Designing a minibinder against a TNT domain-containing protein

The starting design is a 90-residue minibinder of strands and helices that finds no well-defined resting place on its target, a TNT domain-containing protein from the Terrabacteria group. All structures and binding effects described here are computed, and however believable, none has been measured.

Target: MTIADVRPTLDQLGYTNRFVQLPGEQQHEPPVEGALRIVPVDAQAMQGQDWALEVVDYGAPRRLAVARTEDEAVEMLRRFLNRPFPAAHDISRHELEGLRERAAGSYPQLAQQVQNAGPAGLTIQIPADVPVDRLGGPDGYLLHPLDTPFPARSLPPTALADTDVHRYVVSRPFLVTVRFVQPWFEQPGGALRFAIADPSLTVRDLVVDGSLTRLRLV

Starting design: GYKLIYKGDNVRVWKADGVVYVVIQIENDPDAYEEALEIAEEVAEVIAEKLGEDEEEILEELEEKLEEKFEKYKGSEEIILYILVEIPLN

Each mutant is compared with the parent, meaning the best design so far. Changed residues always belong to the binder.

1. What happens with Lys3 to Gly and Leu84 to Ile? Result: Predicted binding is reduced. Both positions lie in strands, which glycine can destabilize, but neither design is placed reliably enough for contacts to explain the outcome.

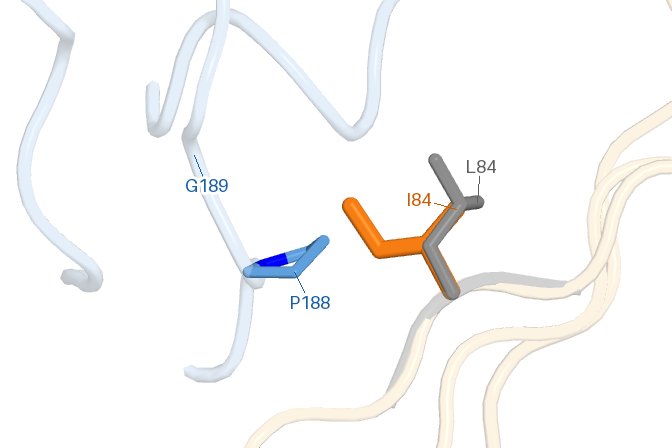
Leu84 to Ile near target Pro188 and Gly189, with the old side chain gray, the new one orange and target residues blue. These views use one predicted model apiece and draw its polar contacts as dashes; the description keeps to bonds found in a majority of the models.

2. How do Tyr21 to Asn, Lys69 to His and Lys72 to Thr fare? Result: The mutant scores below the parent in predicted binding. It trades a strand aromatic and two helix lysines for shorter polar residues, and its placement stays uncertain.

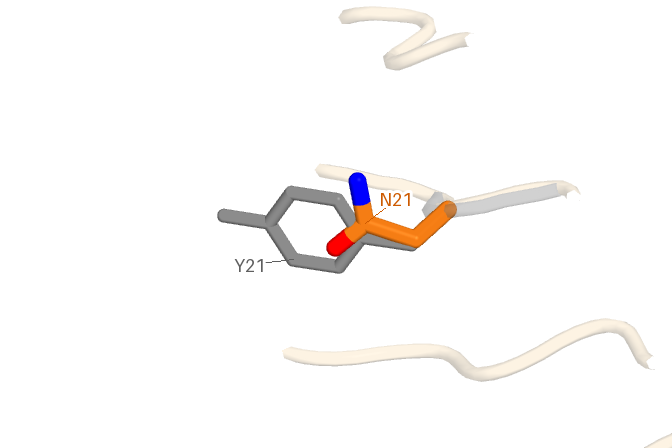
Tyr21 to Asn, with no target residue close enough to draw.

3. What follows from Tyr2 to Asn with Leu84 to Tyr? Result: Predicted affinity decreases. A ring leaves the opening loop and another appears in the fourth strand, with no dependable interface to interpret.

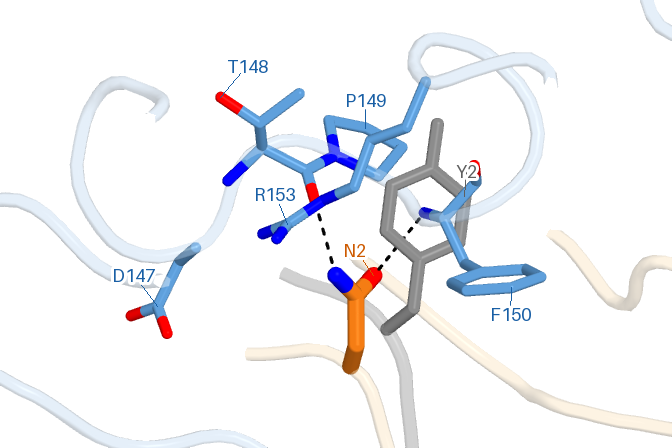
Tyr2 to Asn near target Asp147, Phe150 and Arg153.

4. What do Tyr82 to Arg and Leu84 to Ala do? Result: The pair is predicted to be deleterious. The fourth strand loses hydrophobic surface, though no trustworthy contacts tie that to the outcome.

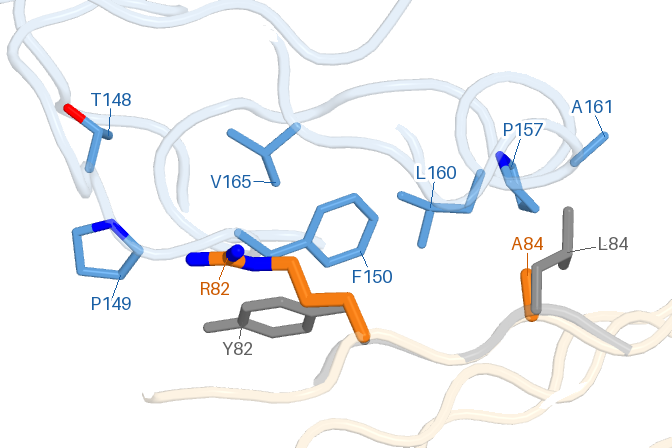
Tyr82 to Arg and Leu84 to Ala near target Phe150, Pro157 and Leu160.

5. What about Tyr2 to Met, Val23 to Phe and Glu77 to Lys? Result: Together they are predicted to diminish binding. The third strand gains bulk and a loop charge is reversed, yet the binder remains unsettled.

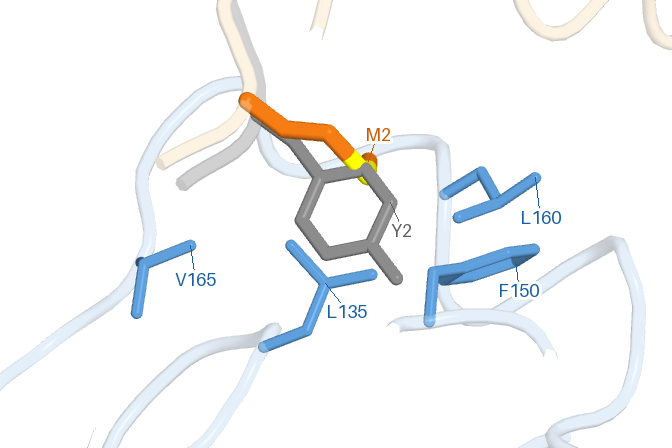
Tyr2 to Met near target Leu135, Phe150, Leu160 and Val165.

6. How does Tyr2 to Lys combine with Arg12 to Phe? Result: Predicted binding is reduced. A ring and a positive charge effectively swap places between the opening loop and second strand, again without a clear binding site.

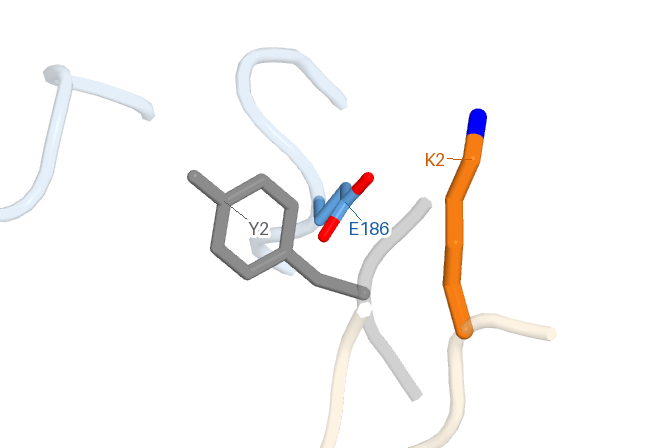
Tyr2 to Lys near target Glu186.

7. What is the effect of Val23 to Ile and Leu84 to Val? Result: Predicted affinity decreases. These conservative strand changes leave the placement unresolved, so the cause is unknown. The starting design is still the parent.

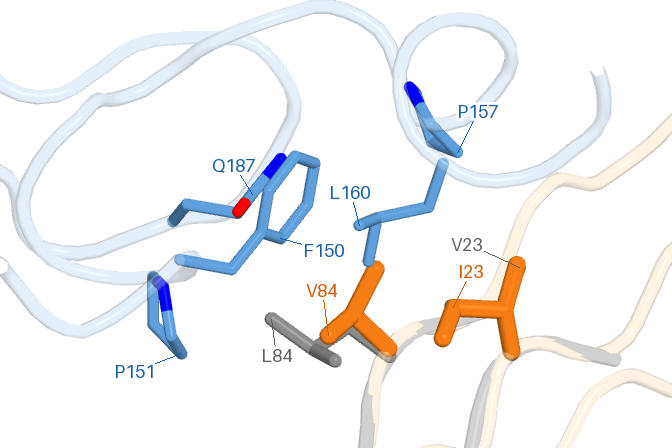
Val23 to Ile and Leu84 to Val near target Phe150, Pro157 and Leu160.

8. What comes of Glu77 to Asp and Glu78 to Met? Result: Predicted binding is improved, and the binder now has a defined position. From its loop, Asp77 forms a salt bridge with target Arg167, rests against Leu217 and hydrogen-bonds through its backbone to Arg93. Met78 only grazes target Asp147, Val165 and Arg167. The shorter acid may suit this basic patch, and removing a negative charge near Asp147 may also help, but neither change is tested alone. Both are carried forward.

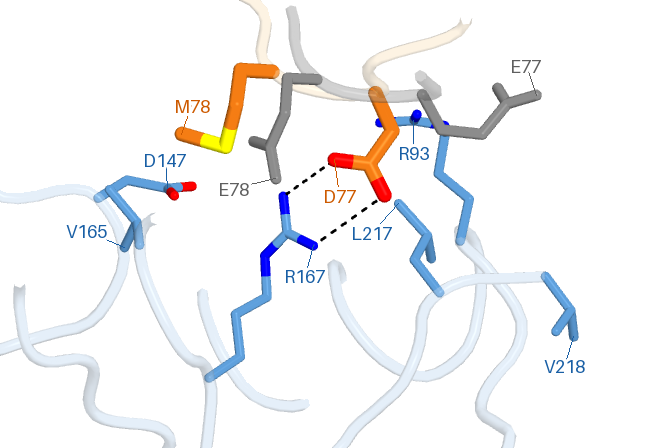
Glu77 to Asp and Glu78 to Met near target Arg93, Asp147, Arg167 and Leu217.

9. How do Trp14 to Tyr and Tyr82 to Leu compare? Result: The mutant scores far below the parent in predicted binding and loses its defined position. In the parent, Trp14 lies against target Pro157 and Gln187 and hydrogen-bonds to the Phe185 backbone, while Tyr82 covers Phe150, Pro151 and Leu160. Broad rings suit proline-rich surfaces, so the smaller replacements probably cover too little.

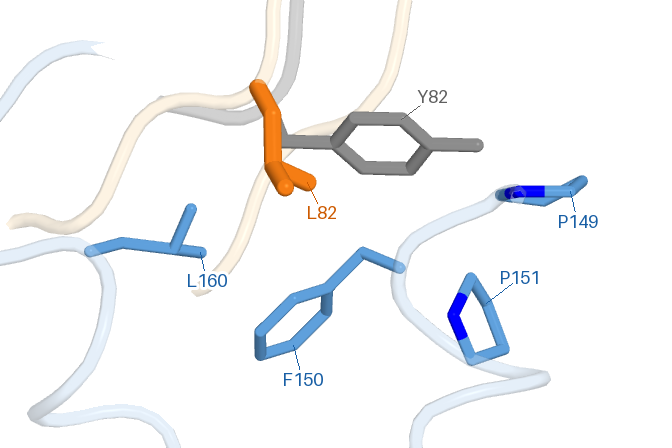
Tyr82 to Leu near target Phe150, Pro151 and Leu160.

10. What happens with Tyr2 to Phe and Arg12 to Met? Result: The pair is predicted to be beneficial. Phe2 keeps the tyrosine's contacts with target Pro30, Pro156, Pro157, Thr158 and Phe185, minus the hydrogen bond to Thr158, suggesting the ring matters more than the hydroxyl. Met12 settles against target Glu186 and Gln187, which Arg12 only brushed. Elsewhere, binder Asp17 meets target Glu29, Trp14 loses its hydrogen bond and its Gln187 contact, and Asp77 loses its backbone bond to Arg93. Both changes enter the parent.

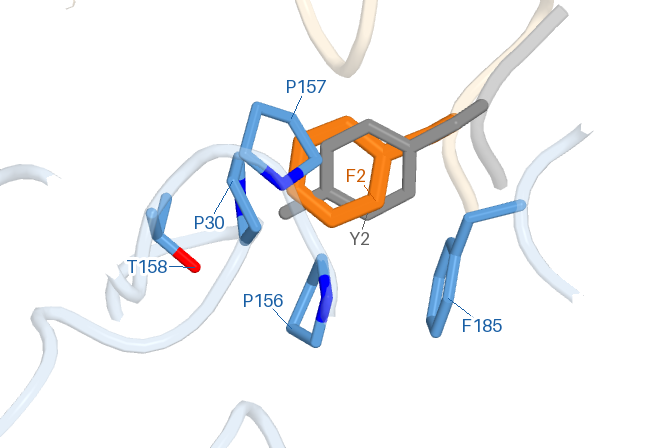
Tyr2 to Phe near target Pro30, Pro156, Pro157, Thr158 and Phe185.

11. What do Phe2 to Ile and Lys7 to Phe bring? Result: Predicted affinity decreases sharply, and the placement becomes unreliable. Branched isoleucine may be unable to replace a flat ring against the target's prolines and Phe185. Lys7, in the first strand, only skims target Glu186, but losing its charge could contribute.

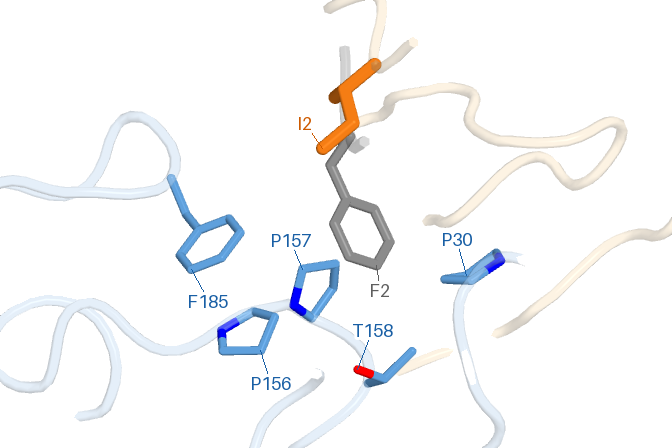
Phe2 to Ile near target Pro30, Pro156, Pro157 and Phe185.

12. What about Val23 to Ala, Tyr73 to Arg and Tyr82 to Val? Result: Predicted binding is greatly reduced, with no clear docking site left. In the parent, Val23 touches target Phe150, Pro157 and Leu160, Tyr82 shares that patch, and Tyr73 leans on Thr163 from the second helix. Shrinking both strand residues plausibly hollows out the hydrophobic interface, although the arginine may share the blame.

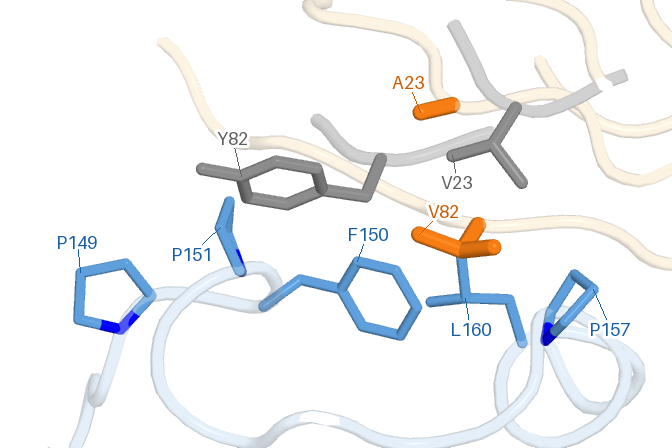
Val23 to Ala and Tyr82 to Val near target Phe150, Pro151, Pro157 and Leu160.

13. How do Leu4 to Phe and Lys7 to Phe fare? Result: They are predicted to diminish binding severely, leaving the binder unsettled. Leu4 rests against target Glu186 in the parent, with Lys7 at its fringe. Bulky rings may fit poorly beside this acidic loop. Lys7 to Phe also appears in mutant 11, making it suspect, though it is never isolated.

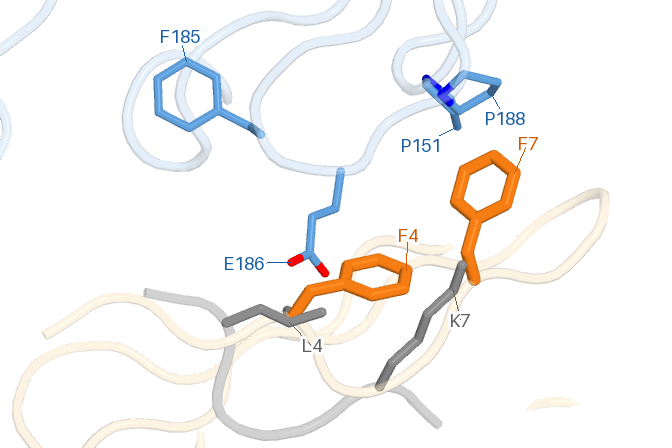
Leu4 to Phe and Lys7 to Phe near target Phe185, Glu186 and Pro188.

14. What follows from Leu4 to Met, Tyr21 to Gln and Leu84 to Val? Result: The combination is predicted to be strongly deleterious, and the defined position is lost. Besides altering the Glu186 contact, it replaces Tyr21, which lies on target Pro30, Pro157 and Thr158, and Leu84, which meets Pro157, Leu160 and Ala161. Polar glutamine and shorter valine likely serve this largely nonpolar surface less well.

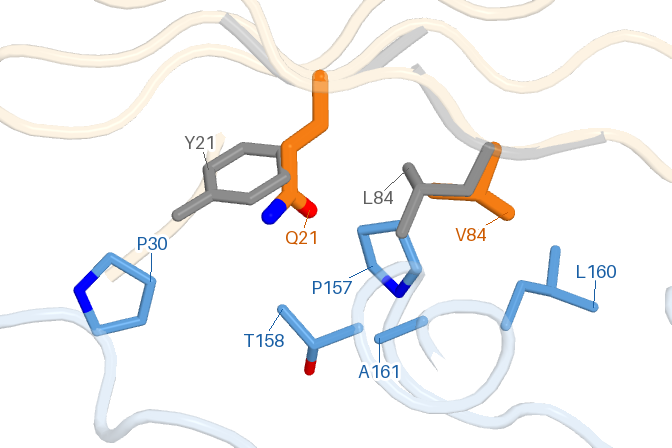
Tyr21 to Gln and Leu84 to Val near target Pro30, Pro157, Leu160 and Ala161.

15. What is the effect of Ala16 to Arg, Asp17 to Gly and Tyr21 to Leu? Result: Predicted affinity increases greatly. Arg16, in the second strand, keeps alanine's contact with target Pro30, reaches Pro31 and forms a salt bridge with Glu29. Gly17 removes an acid that pressed against that same glutamate, probably easing repulsion. Leu21 retains target Pro157 and Thr158, while binder Val19 takes up contact with Pro30. Asp77 gains a salt bridge to target Arg93, and Met12 leaves Gln187. The changes cannot be credited separately, and all are kept.

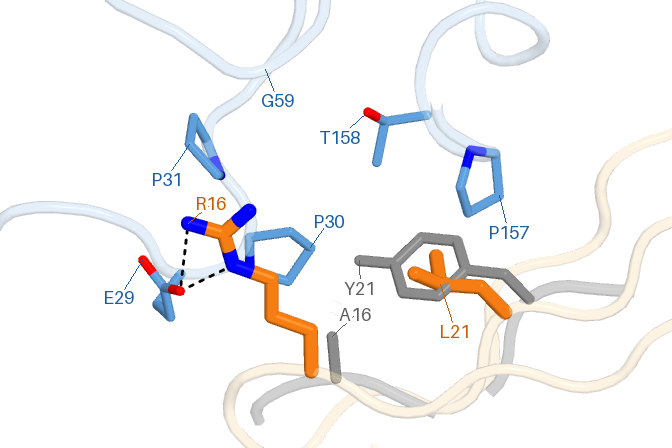
Ala16 to Arg and Tyr21 to Leu near target Glu29, Pro30, Pro31, Pro157 and Thr158.

Mutant 15 is the best design overall, with a well-defined modelled interface and predicted binding far above that of the start.

Final design: GFKLIYKGDNVMVWKRGGVVLVVIQIENDPDAYEEALEIAEEVAEVIAEKLGEDEEEILEELEEKLEEKFEKYKGSDMIILYILVEIPLN

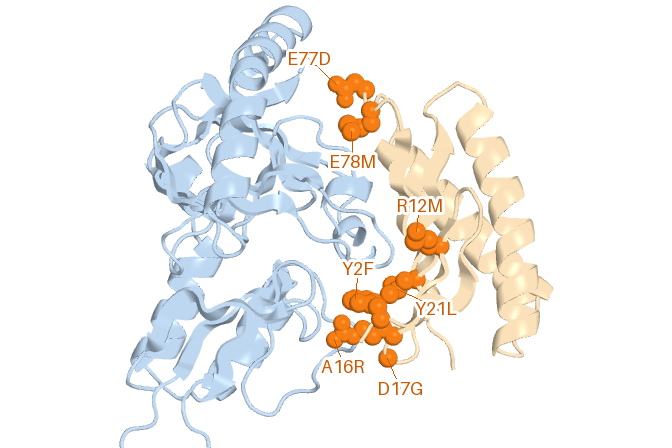
The final complex, with the target pale blue, the binder pale orange and side chains that differ from the start as orange spheres.

The predictions favor a hydrophobic binder face over the target's Phe150, Pro151, Pro157 and Leu160, flanked by complementary charges. That face uses aromatic rings at binder positions 2, 14 and 82 and aliphatic side chains at 21, 23 and 84, with Leu4 and Met12 against target Glu186 and with Lys72 and Tyr73 against Thr163. At the edges, they favor Asp77 facing target Arg93 and Arg167, and Arg16 facing Glu29 with no acid at 17. Because the changes come in groups, the warnings are inferences: avoid shrinking the rings or the residues at 23 and 84, making 21 polar, or crowding the Glu186 loop with phenylalanines at 4 and 7.